Scientist: A tryptophan sits among the aromatic loop residues of this site, on a B30.2/SPRY domain-containing protein from Toxicofera.

The target sequence is: MYVDRAQLCNDFLQFPESDNETFSEPQNKVEMMLDPKTAFPTLILSEDRKSVYMGDRAQDFPDNLERFNFFPCVLGTEGINSGTLQWVVEVGKAKQWAIGAVRESIERKGYLNIRATEGFWVLQLMDGEYEVTTTPKTILPLWKTVRRILVVLEFSLGKLSFYDVDSMEIIFTFNYPFSEKMFPFFLTWDKKNPLKISTNYSVK

The starting minibinder is: GPLTEEEQKQIAAELAEVLEIEDIKEAKKKFKELMEKFGASPKQIAEVHAKYLNDKKGTNKISILVSALDR

Predicted complex (target, then binder):
């Protein structure tokens, strides 16, 4: 059974169970955007800071401490240390990407070992394979292409979950007792097909 | 194991040639051959790049090459 895309995004708050039934109260949407201060200099962010793709050359940005300078990463603006944050990423036809959440203290400079043990809880599509960043990495036997992914960070419950929005199926859940502020994470090498944040909510 | 300074310089010279390859599939192949020749890890190659070849920030190709072999 399905609903149209706009309705599905609004209704999806009902599936990742929170501490209460989320639609019984007025929703205070937290507008998450991509944080340009963290962005790898070659990444192109849209003016509304809701989409990202790989450009052709590095922009003349400072190498501030929070900026990634080797891997093409960017963080979301909203981090949490309690409650729940959720967002939908339209991955579309993009072929080389990673999404998930990271602890605030992750390394930003140089080579990154992108694994949960290093603070990167990530679902990625690389060279045609869906993987999660366990150690060793776990290949997911997905028999179909995923276009829209709901990411649900339940900080207090120690869960980070990924859902295929179009099929309403769970892709994977990390279980970990998160102890420091967690931020949405995005990585892409795709020059043609941007990653897009379509809907996001914070439920406290 | 640790790379000698001579090995680092040789890796840098060969890596510079790999980075000029336009076809990413061929570049990945040559990069794998380079790593195997010297017994170098992706992290060690990234460090050699930073030390000897990094006259520009944010080179796309080096990051995609090192990530492709980090499995």
């Amino acid at each position: 059974m399905y609903v149209d895309r706009a309705q599905l995004c609004n209704d999806f708050l009902q599936f990742p169970e929170s501490d209460n039934e989320t639609f019984s109260e007025p929703q205070n949407k937290v507008e998450m955007m991509l944080d340009p201060k963290t962005a790898f200099p070659t990444l192109i962010l849209s003016e509304d800071r809701k989409s990202v793709y790989m450009g052709d050359r590095a922009q003349d940005f400072p190498d501030n401490l929070e900026r990634f300078n080797f891997f093409p990463c960017v963080l979301g603006t909203e981090g949490i240390n309690s409650g729940t944050l959720q967002w939908v990423v339209e991955v579309g036809k993009a072929k080389q990407w990673a999404i998930g959440a990271v602890r605030e203290s992750i390394e930003r400079k140089g080579y990154l070992n992108i694994r949960a043990t290093e603070g990167f809880w990530v679902l990625q599509l690389m060279d045609g394979e869906y993987e999660v960043t366990t150690t060793p990495k776990t290949i997911l036997p997905l028999w179909k292409t995923v276009r829209r992914i709901l990411v649900v960070l339940e900080f207090s419950l120690g869960k980070l979950s990924f859902y295929d929005v179009d099929s309403m199926e769970i892709i994977f859940t990390f279980n970990y007792p998160f102890s420091e502020k967690m931020f949405p994470f995005f990585l892409t090498w795709d020059k043609k097909n941007p990653l897009k944040i379509s809907t996001n909510y914070s439920v406290k | 194991g640790p790379l000698t300074e001579e090995e680092q310089k040789q890796i840098a010279a060969e890596l510079a040639e790999v980075l000029e390859i336009e076809d990413i599939k061929e570049a990945k192949k040559k990069f794998k051959e380079l790593m195997e020749k010297f017994g170098a890890s992706p992290k060690q190659i990234a460090e050699v790049h930073a030390k000897y070849l990094n006259d520009k920030k944010g080179t796309n190709k080096i990051s995609i090459l090192v990530s492709a072999l980090d499995r």

How do they meet?

Colleague: Mainly through the binder's fourth helix, which lies against that tryptophan, Trp189, and the target's Phe70, Phe71 and Tyr111. All structures and outcomes here are computed predictions, judged at the interface rather than measured.

Scientist: Binder Ser67, in that helix, rests against Trp189. What does Ser67→Val do?

Colleague: Predicted binding is weaker, and the binder has no reliable placement. Perhaps a short, branched side chain fits this spot poorly.

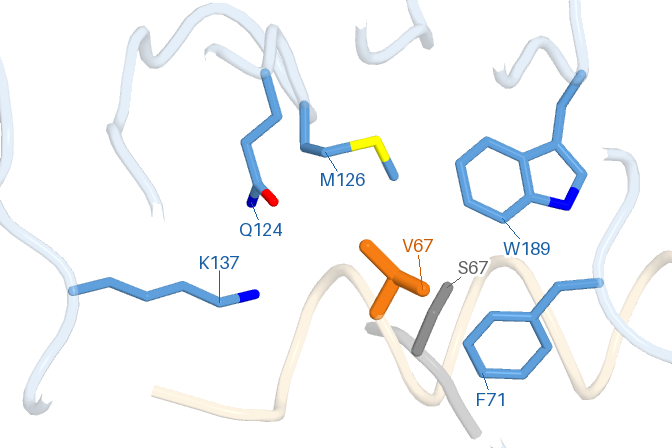
Ser67→Val near target Phe71, Met126 and Trp189, with the old side chain gray, the new one orange and target residues blue. The close-ups each come from a single predicted structure, whose polar contacts are dashed; some don't hold up in repeat predictions, and the text doesn't count them.

Scientist: Asp70, in the binder's tail, hydrogen-bonds to target Tyr111. What about Asp70→Val?

Colleague: It underperforms in silico, leaving the pose uncertain. Valine's side chain cannot hydrogen-bond, which may be the cost.

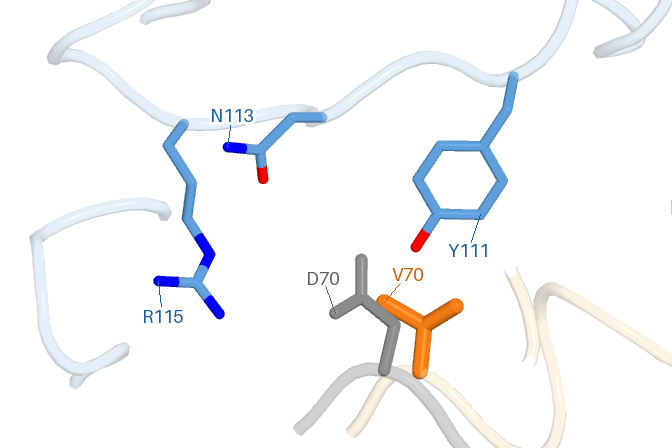
Asp70→Val beside target Tyr111, Asn113 and Arg115.

Scientist: In the fourth helix, Asn60 touches target Met54, while Ser63 meets Phe70 and Phe71 and hydrogen-bonds to Trp189. How does Asn60→His with Ser63→Leu fare?

Colleague: Predicted affinity is lower, with no dependable contacts to inspect. Leucine removes serine's hydroxyl and adds bulk, but either mutation could be responsible.

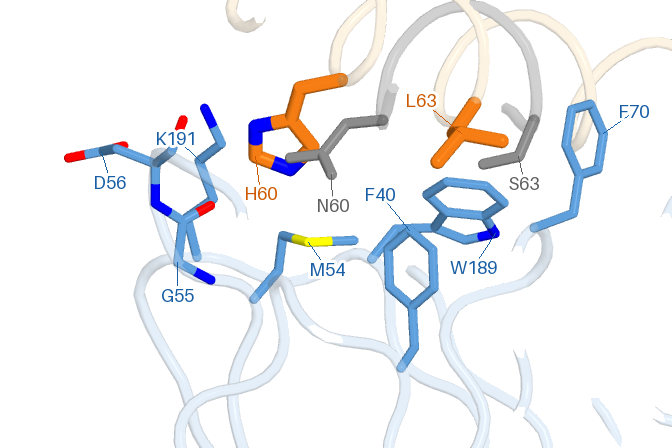
Asn60→His and Ser63→Leu with target Met54, Phe70 and Trp189.

Scientist: Suppose Ser63→Leu comes with Ala46→Gly, where the third helix touches target Phe70 and Tyr111?

Colleague: The modelled interface deteriorates, and the pose is unresolved. Both pairs share Leu63, which casts suspicion on it, though glycine could also loosen the helix.

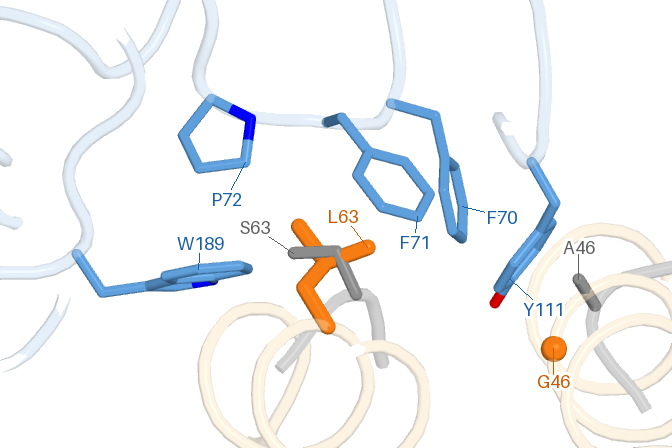
Ala46→Gly and Ser63→Leu with target Phe70, Tyr111 and Trp189.

Scientist: And Asn60→Asp alone, next to target Met54?

Colleague: That design underperforms in silico and lacks a trustworthy pose. The shape hardly changes, so negative charge may be unwelcome there.

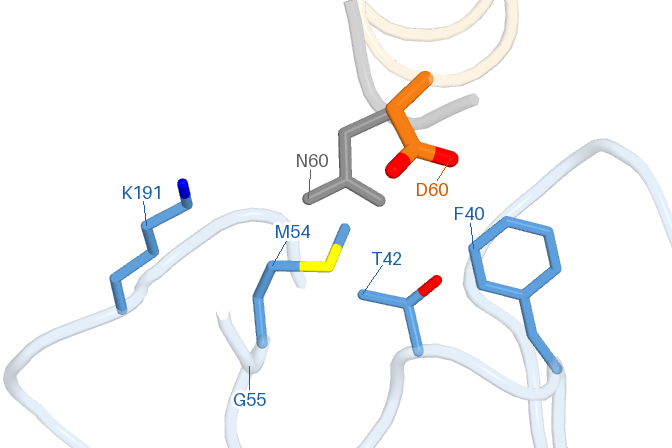
Asn60→Asp near target Phe40, Thr42 and Met54.

Scientist: What if Asn60→Thr and Asp70→Gln replace the partners of target Met54 and Tyr111 together?

Colleague: Binding is predicted to be weaker. No clear pose emerges, and this pair alone cannot tell us which mutation matters.

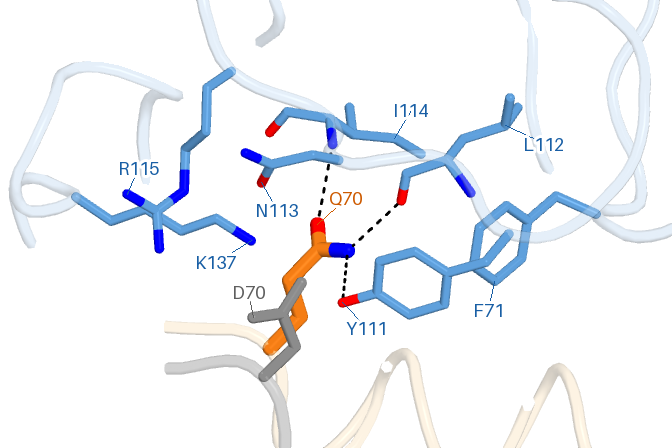
Asp70→Gln near target Tyr111, Arg115 and Lys137.

Scientist: The binder's terminal Arg71 forms salt bridges with target Glu129 and Glu131. What happens with Arg71→Lys?

Colleague: Predicted affinity is about the same. The pose shifts, and lysine only grazes target Arg115 and Lys137, suggesting those bridges are not essential.

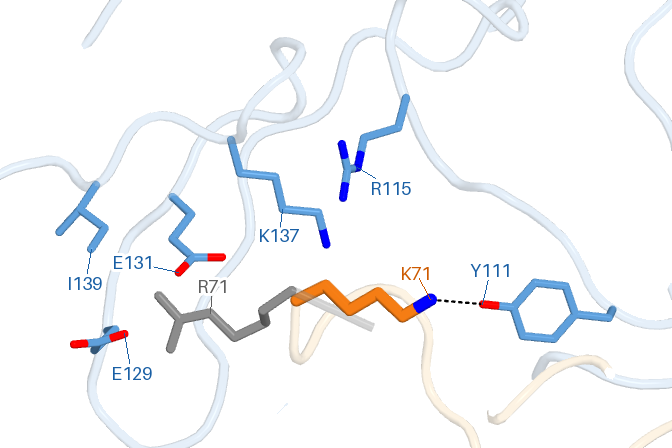
Arg71→Lys with target Arg115, Glu129, Glu131 and Lys137.

Scientist: How about Asn60→Thr by itself, at the Met54 contact?

Colleague: It performs much like the start in silico. Threonine touches and hydrogen-bonds to target Thr42. The binder shifts, its Lys56 gaining a salt bridge to target Asp60 while its Lys28 loses one to Asp127, so gains may cancel losses. This also points to Asp70→Gln as the likelier liability in the earlier pair.

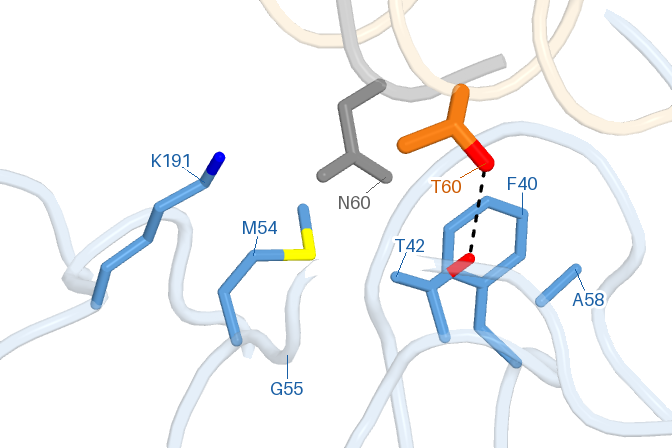
Asn60→Thr near target Phe40, Thr42 and Met54.

Scientist: And Asn60→Ile, putting a hydrophobic residue beside Met54?

Colleague: Predicted binding is weaker. Without a credible pose, the contacts offer no explanation.

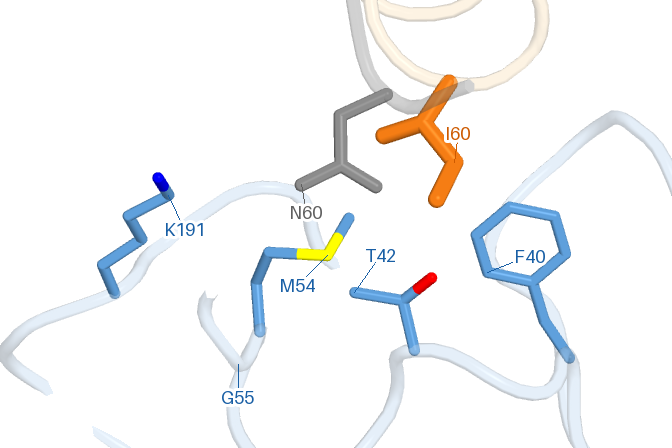
Asn60→Ile, laid onto the earlier design's pose, near target Phe40, Thr42 and Met54.

Scientist: What does the more flexible Asn60→Met do at that same contact?

Colleague: It also underperforms in silico, with its placement uncertain. Hydrophobicity alone seems insufficient here. The start remains the working design.

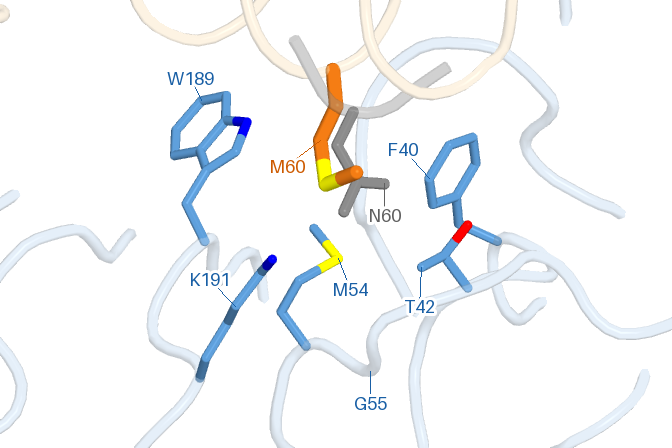
Asn60→Met near target Thr42, Met54 and Trp189.

Scientist: Back at binder Ser67, against target Trp189, what about Ser67→Phe?

Colleague: Predicted affinity is far higher, and this becomes the working design. The ring nestles among target Phe71, Ile114, Gln124, Met126 and Trp189, probably filling a largely hydrophobic pocket that neither serine nor valine can span. Binder Asp70 also gains a salt bridge to target Arg115, and binder Ile64 and Ala68 reach Gln96 and Met126 respectively, though Val66 loses target Phe70.

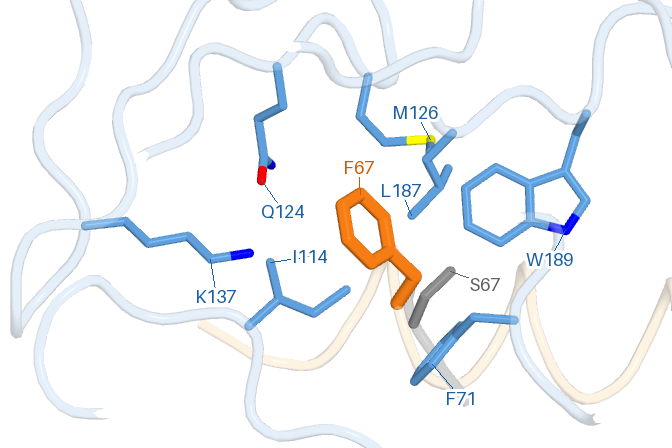
Ser67→Phe among target Phe71, Ile114, Gln124, Met126 and Trp189.

Scientist: Binder Ala46 now only brushes target Phe70 and Tyr111. What comes of Ala46→Ser?

Colleague: Little changes in predicted binding. Serine sits against Phe70, so either small residue appears acceptable. Alanine stays.

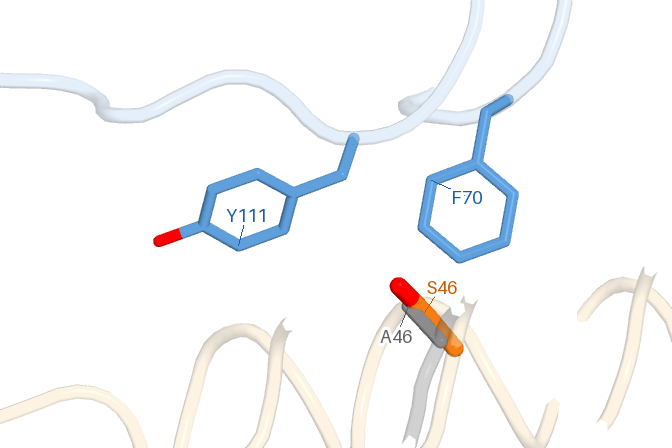
Ala46→Ser beside target Phe70 and Tyr111.

Scientist: In the fourth helix, Asn60 still touches target Met54, and Ile64 touches Gln96 and Trp189. How do Asn60→Val and Ile64→Phe fare together?

Colleague: The modelled interface improves, and both enter the working design. Val60 contacts target Phe40, Thr42 and Met54, with a backbone hydrogen bond to Trp189. Phe64 keeps isoleucine's partners and adds Met126, which binder Ala68 gives up. Broader nonpolar packing is a plausible reason, but neither mutation can take the credit alone. Isoleucine and methionine at position 60 lacked Phe64 and Phe67, so they are not directly comparable with valine.

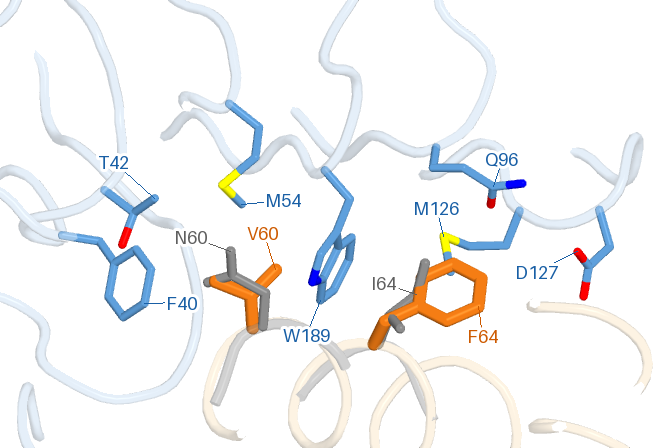
Asn60→Val and Ile64→Phe with target Phe40, Met54, Gln96, Met126 and Trp189.

Scientist: That leaves Ala68, late in the helix, just skimming target Met126 and Asp127. And Ala68→Ser?

Colleague: Predicted affinity holds level. Serine makes the same faint contacts, probably too peripheral to matter, and is not kept.

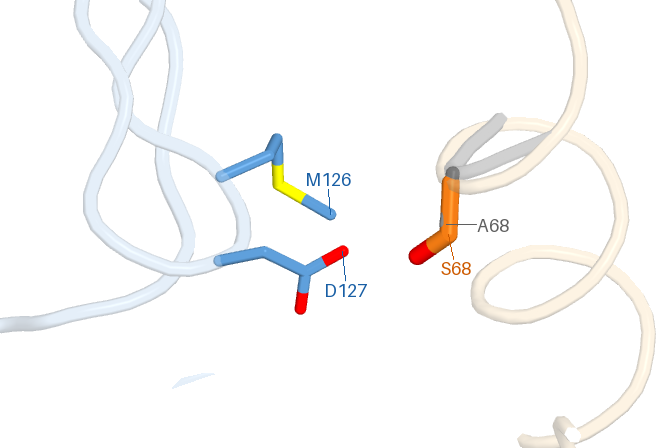
Ala68→Ser beside target Met126 and Asp127.

Scientist: Binder Phe67 occupies the pocket lined by Phe71, Gln124 and Trp189. What does Phe67→Tyr do?

Colleague: The two designs are comparable in silico. Tyrosine keeps the ring's contacts, reaches target Leu187 and hydrogen-bonds to Gln124. The cost of taking its hydroxyl out of water may offset those gains. The working design retains phenylalanine.

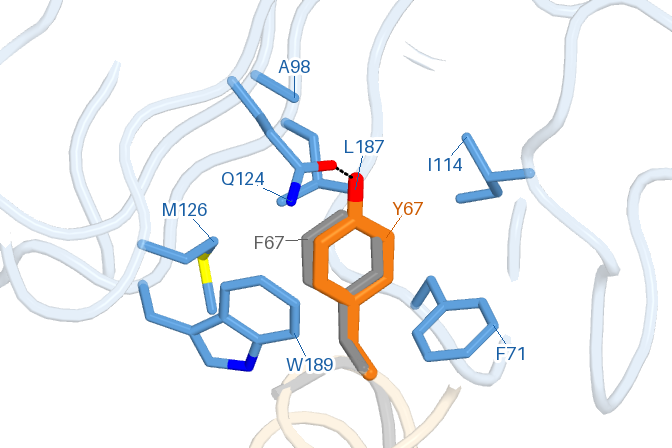
Phe67→Tyr among target Phe71, Gln124, Leu187 and Trp189.

Scientist: Binder Arg71 now has a backbone hydrogen bond with target Arg115, besides bridging to Glu129 and Glu131. What about Arg71→Lys in this setting?

Colleague: Predicted binding is essentially unchanged. Lysine preserves all those interactions, so either positive residue seems to serve. Arginine remains.

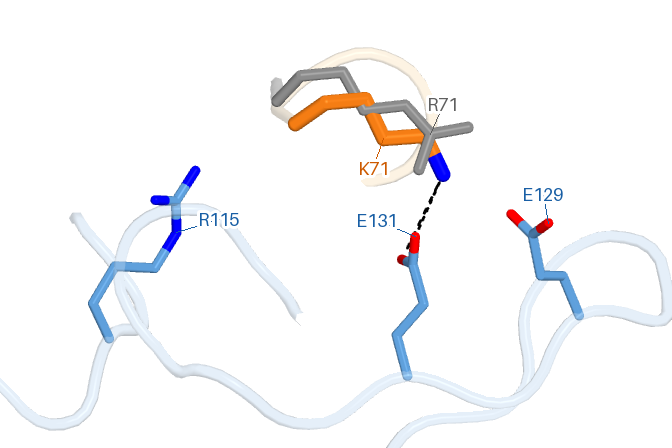
Arg71→Lys with target Arg115, Glu129 and Glu131.

Scientist: Lys56, early in the fourth helix, scarcely reaches target Ala58. What happens with Lys56→Met?

Colleague: It outperforms the working design in silico and replaces it. Methionine lies across target Phe40, Pro41, Thr42 and Ala58, a mostly nonpolar loop patch that likely suits an uncharged chain. Elsewhere, binder Pro42 gains target Tyr111 and Val66 regains Phe70, while binder Ala46 and Val60 lose Tyr111 and Thr42 respectively.

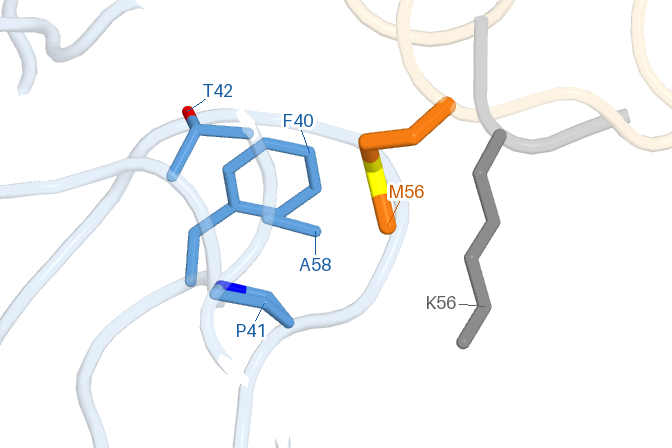
Lys56→Met beside target Phe40, Pro41, Thr42 and Ala58.

Scientist: Val66, in the same helix, leans on target Phe70, Phe71 and Tyr111. How does Val66→Ile compare?

Colleague: There is no real change in predicted affinity. Isoleucine keeps Phe70 and Tyr111 but loses Phe71, while binder Ala68 recovers Met126. The extra carbon seems merely to redistribute contacts, and valine stays.

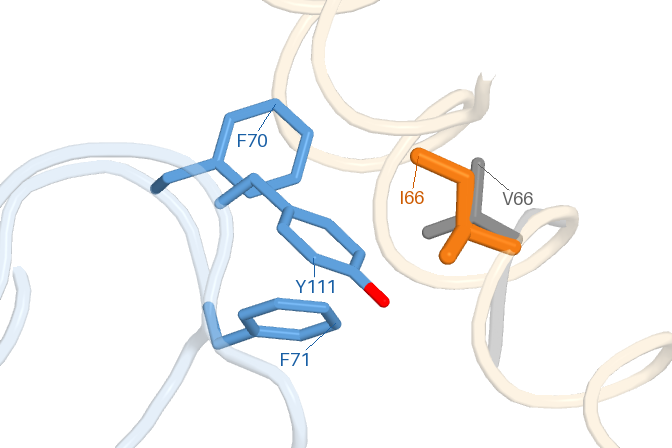
Val66→Ile beside target Phe70, Phe71 and Tyr111.

Scientist: Which design is best overall?

Colleague: The one carrying Lys56→Met, Asn60→Val, Ile64→Phe and Ser67→Phe. Its predicted binding is far stronger than the start's, and its interface is modelled with confidence.

Its sequence is: GPLTEEEQKQIAAELAEVLEIEDIKEAKKKFKELMEKFGASPKQIAEVHAKYLNDMKGTVKISFLVFALDR

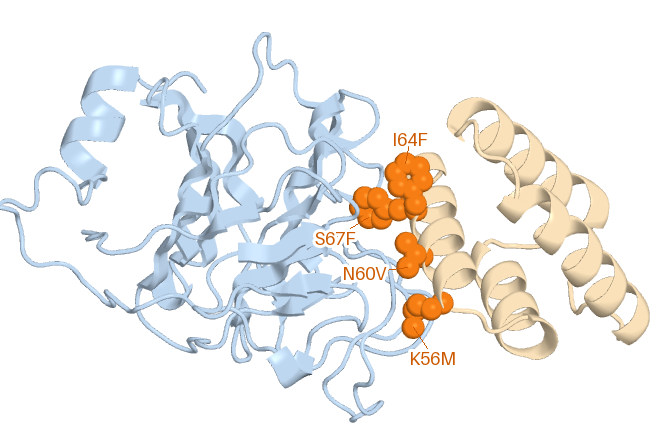
The final complex, with the target pale blue, the binder pale orange and side chains that differ from the start as orange spheres.

Scientist: So what does this target want from a binder?

Colleague: The predictions favor a helix with a broad hydrophobic face. Above all, they favor an aromatic ring at binder position 67, phenylalanine or tyrosine, in the pocket beside target Trp189. Methionine at 56 extends that face onto the target's Phe40 loop, and Val60 with Phe64 is favored as a pair. Valine or isoleucine at 66 and alanine or serine at 46 sit comfortably by target Phe70, while 68 accepts alanine or serine.

Among polar residues, the predictions favor keeping binder Asp70, which ends up paired with target Arg115 and Lys137, and probably Ser63, which hydrogen-bonds to Trp189. Position 71 takes arginine or lysine near the target's glutamates. In the starting background, they disfavor valine at 67 or 70 and aspartate, isoleucine or methionine at 60. Leu63, Gln70, His60 and Gly46 also warrant caution, though each appears only alongside another mutation.